A tyrosine on a strand of bacterial small ribosomal subunit protein bS16 lay at the heart of this binding site, offering both an aromatic face and a hydroxyl. The binder was an antibody Fv, numbered sequentially along each chain. All structures and outcomes here were computed rather than measured, so every effect on binding is a prediction.

Target sequence: MVKIRLKRMGKKRKPFYHVVVADARTARDGKIIDKVGTYDPMTTPSTINIDLEKVTTWIKNGAKPTETAKKLIDIAEKAGK

Starting Fv: VH: EVQLVESGGGLIQPGGSLRLSCVVSGFTVSSYEMSWIRQAPGKGLEWVSVILLVGITYYADSVKGRFTISRDSSQNTLYLQMNSLRAEDTAVYYCARGPSYFAAWGQGTLVTVSS VL: DIQMTQSPSPLSASVGDRVTITCQASQDIGNDLNWYQQKPGKAPKLLIHDTSKLQAGVPSRFSGSGSGTDFTFTISSLQPEDIATYYCQQHGELPFTFGGGTKVEIK

In silico complex, binder last:
């Protein structure tokens, strides 16, 4: 099963995330299939960049977003991207 | 107008539990990263916890495992569940909007942990 | 954890004086430093974020500078309403930490 999920990046003590497509059995820090966005929660306002075209295609192909990824996708869709 | 109002502070014995609330207005609680910051009487400021936009949480080591930050979008409220309270948790607790710098604060609620 | 050392504390000055407060981080935090003002019984008020960026509505007599580990907060001409405690705060890494505070008094 292929998931769209957040992958923690950057410094151990400074949160930054990639939004990635990965096999559900792959470790959180493991190999990814594709990168579809970024999330920097430490800016004000938060910086969210989602490639909605890529996301739509992956979902059509059976990828399942996690709850946290779905929230970012929903925010990006409301922003009209 | 942005407003944050904390409540739920009080006097509690060590080992007790208390839940703080922060009712926000002028914005939706789930649309921003939200933080708790505390200040012991006569002392400086200490960051306690943050909840990210997507629900991921981080805690200061001094409270990890005992405190839980959460929110309820339907009531536009941020919470801090405090368990296994210790004397050193005595402080005014502020909620604040933001993850890294805090331009909007509540007025605080006092928690006193004493026998 | 990054430790933040503020000096002086306390500080006495006259109205009209130039006031300088320093903040030193125990490791390089780039420009990830904020300054807050707190009056008794009130929540802190953000004055400056990211070293030198003044918040909207904050008077121009307040300024900040520095980088890395050494940071300076300046009030160019102290006013009576500036009597408060001032805190620096780093956001270079979790947990975010504050300086011990500098209480500014009129002598």
């Amino acid at each position: 099963m292929v998931k769209i999920r957040l992958k923690r990046m950057g410094k151990k003590r400074k949160p930054f995330y990639h939004v990635v497509v990965a096999d559900a059995r792959t470790a959180r820090d493991g190999k990814i299939i594709d990168k579809v966005g970024t999330y920097d929660p430490m800016t004000t306002p938060s910086t969210i960049n989602i490639d909605l075209e890529k996301v739509t295609t992956w979902i059509k192909n059976g990828a399942k977003p996690t709850e946290t990824a779905k929230k970012l996708i929903d925010i990006a869709e409301k922003a009209g991207k | 107008e942005v407003q944050l109002v904390e409540s739920g502070g009080g006097l509690i014995q060590p080992g007790g539990s208390l839940r703080l609330s922060c009712v926000v207005s002028g914005f939706t609680v789930s649309s921003y990263e939200m933080s708790w910051i505390r200040q012991a009487p006569g002392k400086g400021l200490e960051w306690v916890s943050v909840i990210l936009l997507v629900g991921i949480t981080y805690y200061a080591d001094s409270v990890k495992g005992r405190f839980t930050i959460s929110r309820d979008s339907s009531q536009n409220t941020l919470y801090l569940q405090m368990n296994s309270l210790r004397a050193e948790d005595t402080a005014v607790y502020y909620c604040a909007r933001g993850p890294s710098y805090f331009a909007a604060w509540g007025q605080g609620t006092l928690v006193t942990v004493s026998s | 954890d990054i430790q933040m050392t503020q000096s002086p504390s306390p500080l006495s000055a006259s109205v009209g004086d130039r006031v300088t407060i320093t903040c030193q981080a125990s490791q390089d935090i780039g420009n990830d430093l904020n300054w807050y003002q707190q009056k008794p019984g009130k929540a802190p008020k953000l004055l400056i974020h990211d070293t030198s960026k003044l918040q909207a509505g904050v008077p121009s007599r307040f300024s900040g500078s520095g980088s890395g580990t050494d940071f300076t907060f300046t009030i160019s001409s102290l006013q009576p309403e500036d009597i408060a405690t001032y805190y620096c705060q780093q956001h270079g890494e979790l947990p975010f930490t504050f300086g011990g505070g500098t209480k500014v008094e009129i002598k």

That tyrosine, target Tyr39, formed hydrogen bonds with heavy-chain Glu33 and the backbone of heavy-chain Leu53, and packed against heavy-chain Val54. CDR-H3 met the target loop carrying Pro41, Met42 and Thr44, while acidic light-chain residues paired with target Arg13 and Lys14. Each variant was compared with the parent sequence, meaning the best design up to that point.

## Variant 1: position 101

Heavy-chain Tyr101Arg was predicted to bind better and became the parent sequence. Both side chains packed against target Thr44 from CDR-H3. Arginine's long, flexible stem may have suited that loop better than a ring, but the unchanged contact left the gain unexplained.

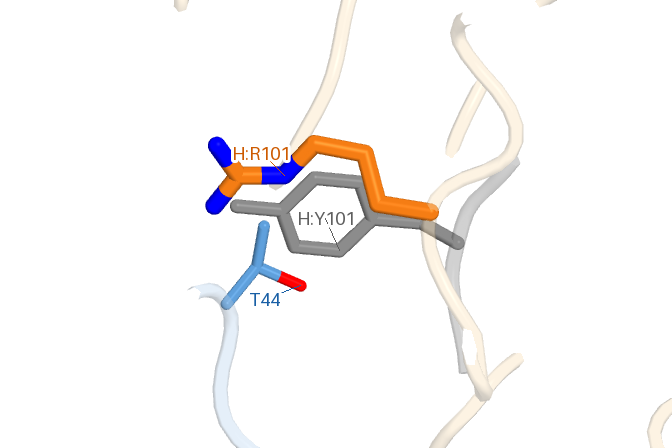
Heavy-chain Tyr101Arg beside target Thr44, with the old side chain gray, the new one orange and target residues blue. Here and below, any dashes link polar atoms that lie close in one sampled model; the text counts only contacts that most of the models share.

## Variant 2: positions 52, 58 and 101

With heavy-chain Leu52Tyr/Tyr58Phe/Arg101Lys, the modelled interface deteriorated sharply. Tyr52 still packed on target Pro41 and added a hydrogen bond to its backbone. However, Phe58 lacked the hydroxyl that had bonded to target Arg8 and Tyr17, and Lys101 let go of target Thr44. Heavy-chain Glu33 and Leu53 also lost their bonds to target Tyr39. Extra light-chain packing apparently could not offset these losses.

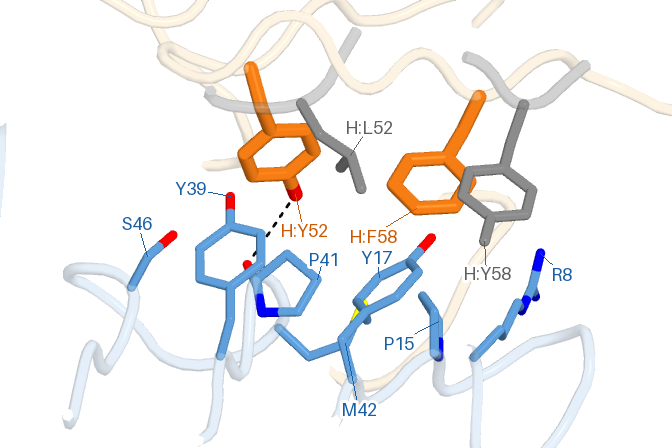
Heavy-chain Leu52Tyr/Tyr58Phe near target Arg8, Tyr17, Tyr39 and Pro41.

## Variant 3: positions 52 and 94

Heavy-chain Leu52Tyr with light-chain Leu94Val was much less likely to bind, by the model. No reliable binding arrangement emerged. In the parent sequence, heavy-chain Leu52 had rested on target Pro41, while light-chain Leu94 had touched target Pro15 and bonded backbone to backbone with target Arg13. Either mutation could have been responsible.

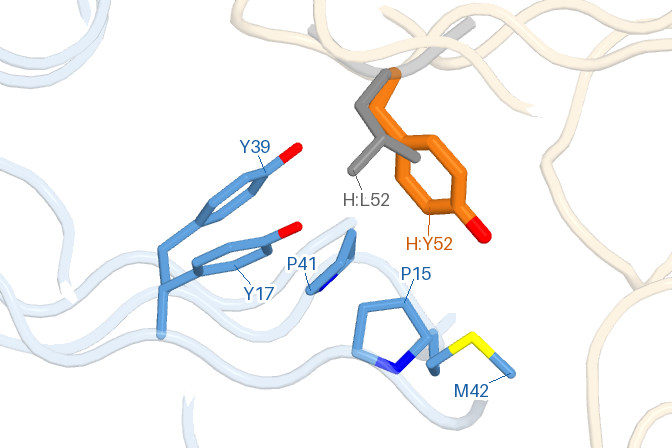
Heavy-chain Leu52Tyr among target Tyr17, Tyr39 and Pro41.

## Variant 4: position 52

Predicted affinity was lower for heavy-chain Leu52Gln. Glutamine kept the packing on target Pro41 and gained a hydrogen bond to target Tyr17, but heavy-chain Pro99 lost contact with target Met42. The new bond may not have repaid the cost of burying an amide among hydrophobic groups.

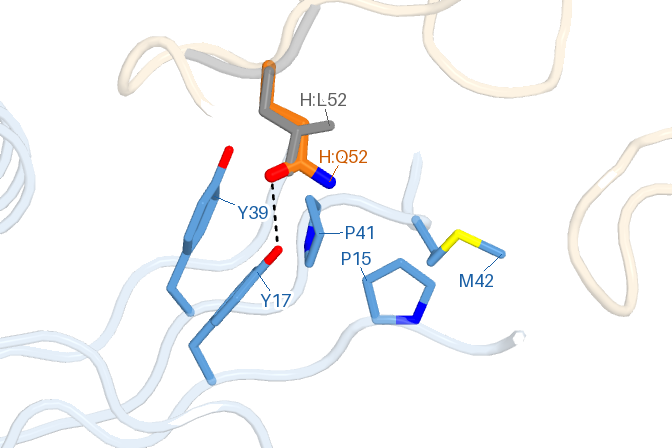
Heavy-chain Leu52Gln near target Tyr17, Pro41 and Met42.

## Variant 5: positions 53, 100 and 92

Heavy-chain Leu53Arg/Ser100Met with light-chain Gly92Ser was a poorer predicted binder. Arg53 stayed against target Ile75, but traded the packing and backbone bond at target Tyr39 for a hydrogen bond to target Ser46. Met100 packed on target Met42 and Thr43, giving up serine's bond to the Met42 backbone. Light-chain position 92 only grazed target Lys14, before and after.

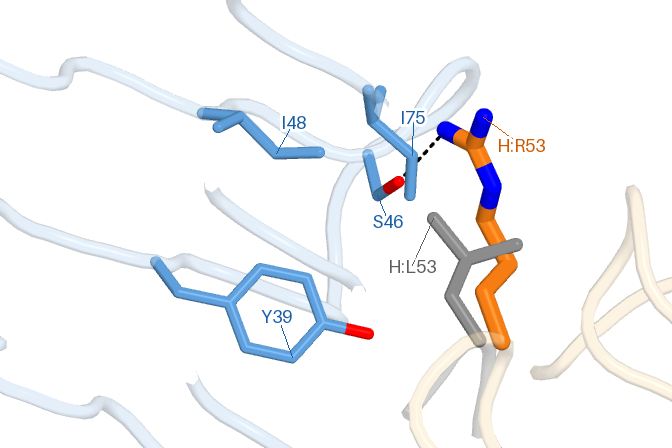
Heavy-chain Leu53Arg near target Tyr39, Ser46 and Ile75.

## Variant 6: position 96

Light-chain Phe96Tyr was predicted to bind worse. Either ring packed against target Met42, and the added hydroxyl found no hydrogen-bond partner on the target. Extra bulk or polarity beside the nonpolar methionine was a plausible cause.

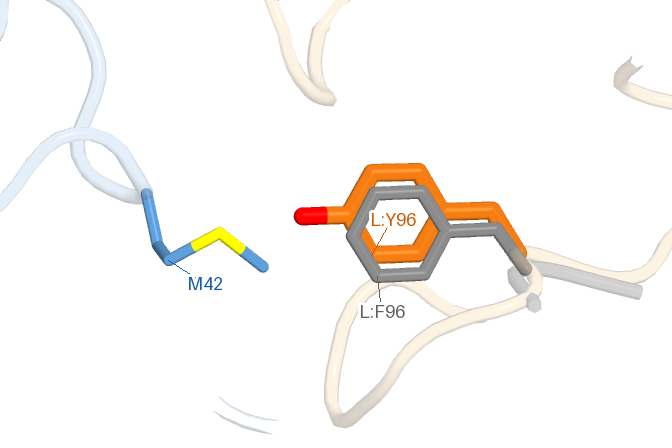
Light-chain Phe96Tyr beside target Met42.

## Variant 7: positions 52 and 101

Heavy-chain Leu52Arg/Arg101Tyr was a far poorer predicted binder. The model could not place it with confidence. Tyr101 restored a residue that had docked against target Thr44 in the starting design, so suspicion fell mainly on Arg52, a long, charged replacement for the leucine on target Pro41.

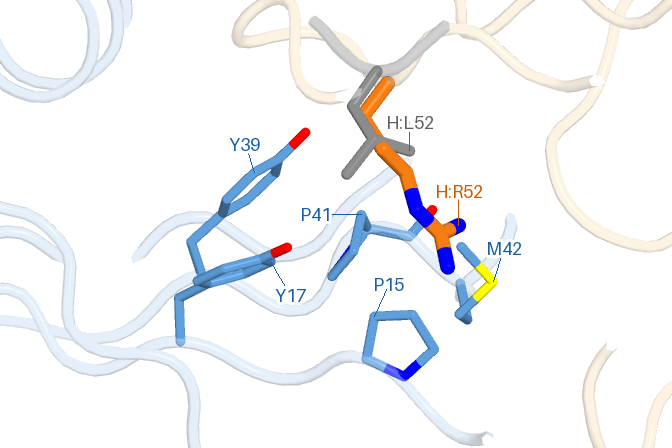
Heavy-chain Leu52Arg, overlaid on the earlier design's pose, near target Tyr17, Tyr39 and Pro41.

## Variant 8: position 54

Heavy-chain Val54Tyr lowered predicted affinity greatly. Valine had nestled between target Tyr39 and the helical residues Thr68 and Leu72, whereas the tyrosine variant had no dependable pose. A recess suited to a small branched side chain probably could not accept the ring.

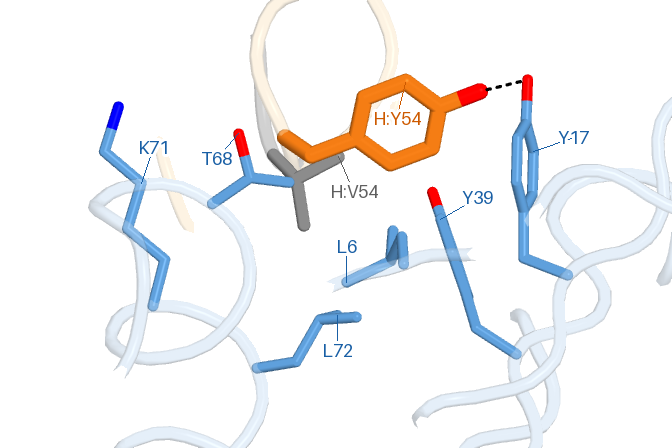
Heavy-chain Val54Tyr among target Tyr39, Thr68 and Leu72.

## Variant 9: positions 53 and 93

Heavy-chain Leu53Arg with light-chain Glu93Ser left predicted affinity about the same, and the parent sequence was retained. Arg53 again left target Tyr39 and bonded to target Ser46, which lost its bond to heavy-chain Glu33. Ser93 gave up the salt bridge to target Arg13, while heavy-chain Tyr58 gained packing on target Arg8. The lost contacts seemed dispensable here, though opposing effects may have cancelled.

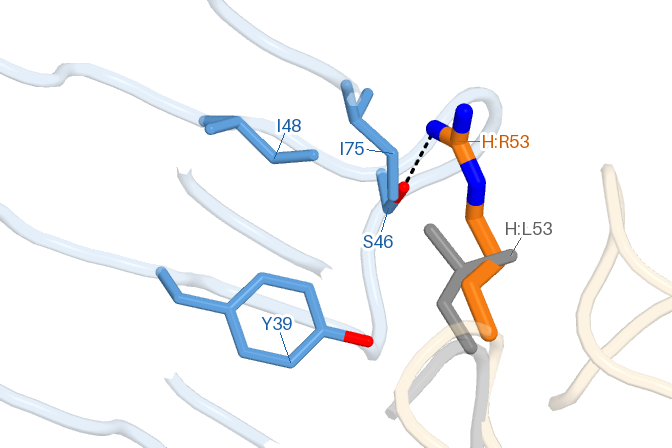
Heavy-chain Leu53Arg near target Tyr39, Ser46, Ile48 and Ile75.

## Variant 10: positions 30, 53 and 94

Heavy-chain Ser30Arg/Leu53Phe with light-chain Leu94Phe was predicted to bind much worse. Heavy-chain Phe53 packed along the target helix at Lys71, Leu72 and Ile75, abandoning target Tyr39. Light-chain Phe94 kept leucine's contacts and also reached target Met42. Heavy-chain position 30 made no lasting contact in either form. The larger rings may have disturbed the fit despite touching more of the target.

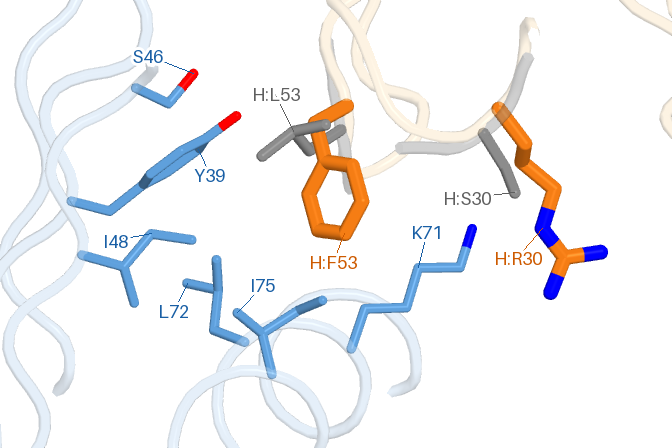
Heavy-chain Ser30Arg/Leu53Phe with target Tyr39, Lys71, Leu72 and Ile75.

## Variant 11: positions 52, 56 and 100

By the model, heavy-chain Leu52Arg/Ile56Tyr/Ser100Gly was far less likely to bind. Its position on the target was uncertain. The mutations replaced the aliphatic residues on target Pro41 and Tyr17 and removed the hydroxyl bonded to the target Met42 backbone. The result echoed the earlier Arg52 variant without isolating that residue.

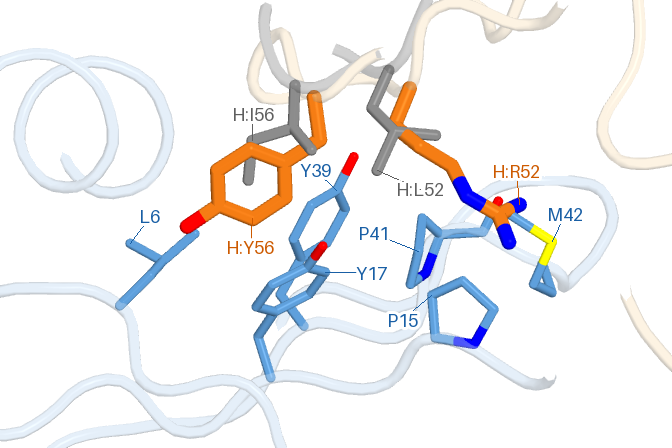
Heavy-chain Leu52Arg/Ile56Tyr, overlaid on the earlier design's pose, near target Leu6, Tyr17 and Pro41.

## Variant 12: positions 30, 53 and 56

The modelled interface deteriorated with heavy-chain Ser30Gly/Leu53Met/Ile56Val. Met53 packed on target Ile48 and Ile75 but lost hold of target Tyr39, and the shorter Val56 only brushed target Tyr17. Gly30, like serine, made no stable contact. Looser engagement of the target's strand tyrosines may have accounted for the decline.

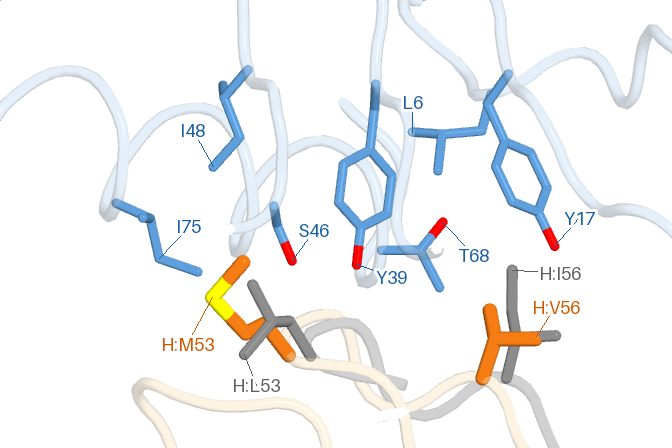
Heavy-chain Leu53Met/Ile56Val near target Tyr17, Tyr39, Ile48 and Ile75.

## Variant 13: positions 33 and 54

Predicted affinity was far lower for heavy-chain Glu33Phe/Val54His. The model found no convincing complex. Phenylalanine could not reproduce the glutamate's hydrogen bonds to target Tyr39 and Ser46, and histidine put a polar ring where valine had met target Thr68 and Leu72. Either might have been enough.

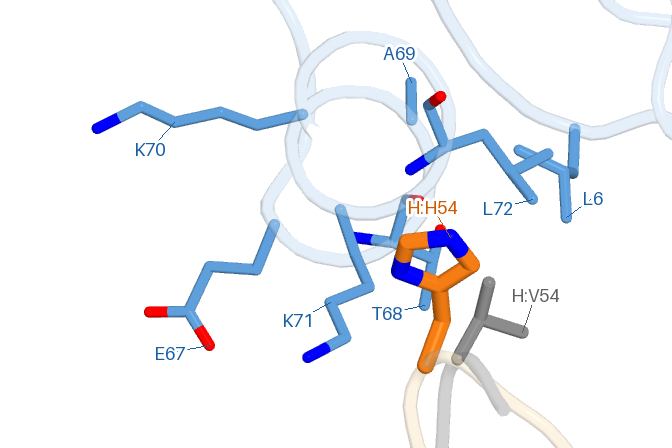
Heavy-chain Val54His, overlaid on the earlier design's pose, near target Thr68, Lys71 and Leu72.

## Variant 14: position 101

Heavy-chain Arg101Leu made a poorer predicted binder. Leucine packed on target Thr44, as arginine and tyrosine had, so that contact alone did not explain the preference. Arginine's reach or charged tip may have suited this polar loop residue better.

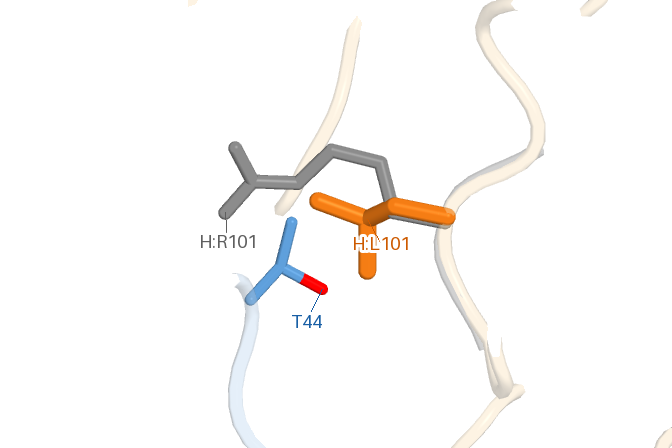
Heavy-chain Arg101Leu beside target Thr44.

## Variant 15: positions 52, 53 and 56

Heavy-chain Leu52Ile/Leu53Ala/Ile56Trp was predicted to bind far worse. Ile52 touched target Tyr39 as well as Pro41, and Trp56 spread from target Tyr17 to Leu6 and Thr68. Ala53 kept the backbone bond to target Tyr39 but lost leucine's packing, and heavy-chain Glu33 lost its bond to target Ser46. The redistributed bulk may have seated CDR-H2 less well.

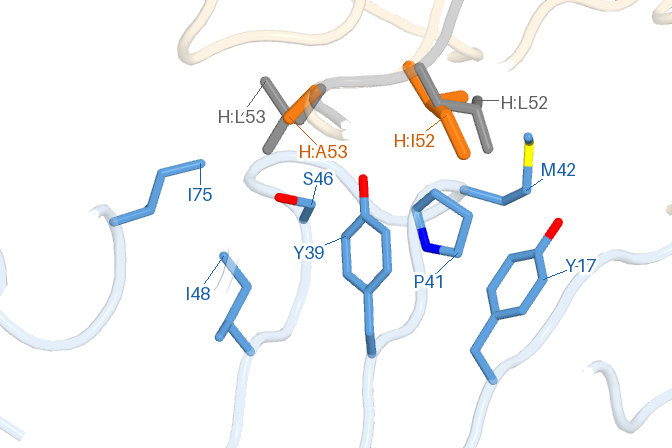
Heavy-chain Leu52Ile/Leu53Ala near target Tyr39, Pro41, Ser46 and Ile75.

## Variant 16: positions 99, 102 and 103

With heavy-chain Pro99Phe/Phe102Tyr/Ala103Leu, the modelled interface improved, and all three mutations entered the parent sequence. Proline had touched only target Met42, whereas Phe99 covered Pro41 too, a nonpolar surface well suited to a ring. Light-chain Glu93 gained packing on target Lys14, and light-chain Leu94 added packing and a backbone bond at target Arg13. Heavy-chain positions 102 and 103 stayed off the target but could have shaped CDR-H3, so Phe99 could not take sole credit.

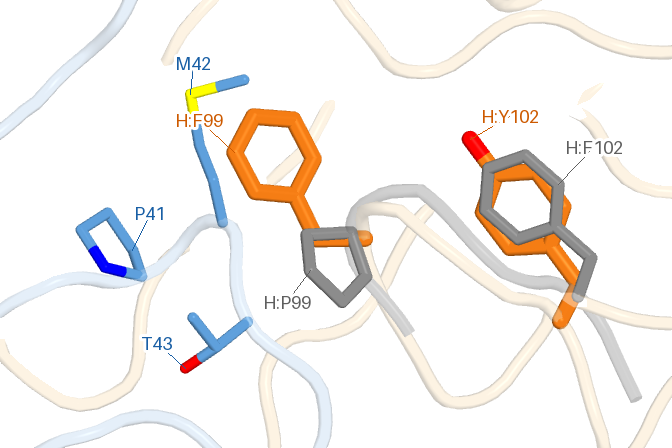
Heavy-chain Pro99Phe/Phe102Tyr with target Pro41, Met42 and Thr43.

## Variant 17: positions 53 and 96

Heavy-chain Leu53Ile with light-chain Phe96Leu was a better predicted binder, and both mutations were kept. Ile53 preserved the backbone bond to target Tyr39 while shedding the packing on Tyr39 and Ile75, and Leu96 scarcely reached target Met42. Elsewhere, heavy-chain Glu33 gained packing on target Pro41, heavy-chain Ser100 packed on target Met42, and light-chain Asp32 regained its salt bridge to target Lys14. The recently added Lys14 packing and extra Arg13 bond disappeared. The smaller Leu96 may have let neighbours settle, but neither mutation was tested alone.

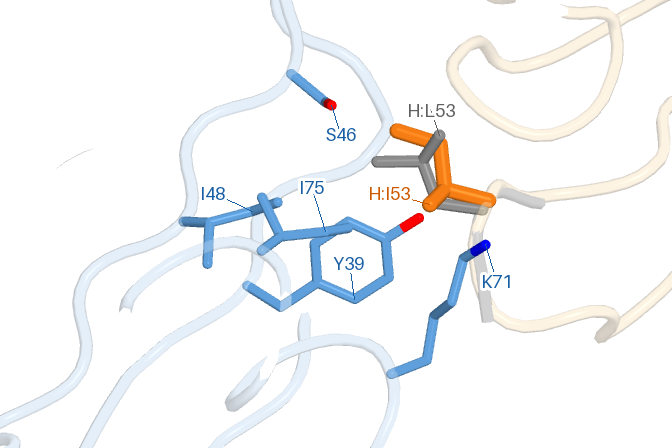
Heavy-chain Leu53Ile near target Tyr39, Ser46 and Ile75.

## The resulting design

Variant 17 was the best design overall, with a confidently modelled interface and far higher predicted affinity than the start. It carried heavy-chain Leu53Ile/Pro99Phe/Tyr101Arg/Phe102Tyr/Ala103Leu and light-chain Phe96Leu.

Final Fv: VH: EVQLVESGGGLIQPGGSLRLSCVVSGFTVSSYEMSWIRQAPGKGLEWVSVILIVGITYYADSVKGRFTISRDSSQNTLYLQMNSLRAEDTAVYYCARGFSRYLAWGQGTLVTVSS VL: DIQMTQSPSPLSASVGDRVTITCQASQDIGNDLNWYQQKPGKAPKLLIHDTSKLQAGVPSRFSGSGSGTDFTFTISSLQPEDIATYYCQQHGELPLTFGGGTKVEIK

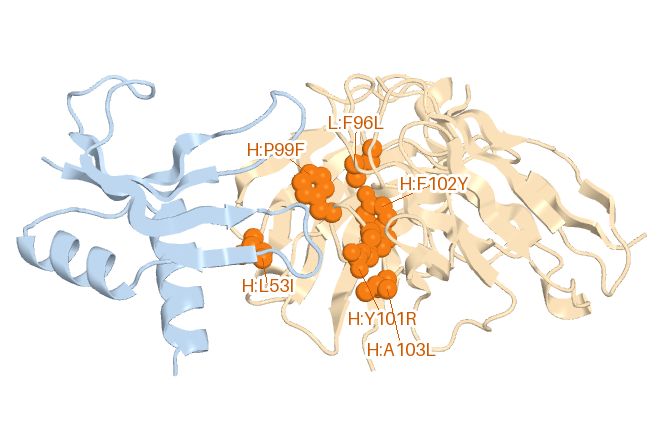
The whole final complex, with the target pale blue, the binder pale orange and side chains that differ from the start as orange spheres.

## What the predictions favored

On the target's strands and helix, the predictions favored compact aliphatic residues in heavy-chain CDR-H2: Leu52 on target Pro41 and Tyr17, Val54 among Tyr39, Thr68 and Leu72, and Ile56 on Tyr17. Heavy-chain position 53 was more tolerant, ending as isoleucine with its backbone bonded to target Tyr39. Heavy-chain Glu33 and Tyr58 supplied hydrogen bonds to target Tyr39 and Ser46 and to Arg8 and Tyr17, respectively, though neither was mutated alone.

Along the target's Pro41 to Thr44 loop, the favored combination was aromatic Phe99, hydrogen-bonding Ser100 and long, basic Arg101 in the heavy chain, with leucine at light-chain position 96. Light-chain Leu94 held target Arg13 and Pro15, while light-chain Asp1, Asp32 and Glu93 complemented the basic Arg13 and Lys14, although Glu93 appeared replaceable.

The predictions argued against new rings in CDR-H2, polar or charged residues at heavy-chain position 52, and tyrosine at light-chain position 96. Added contacts often accompanied lower predicted affinity, so fit seemed to matter more than the amount of target touched.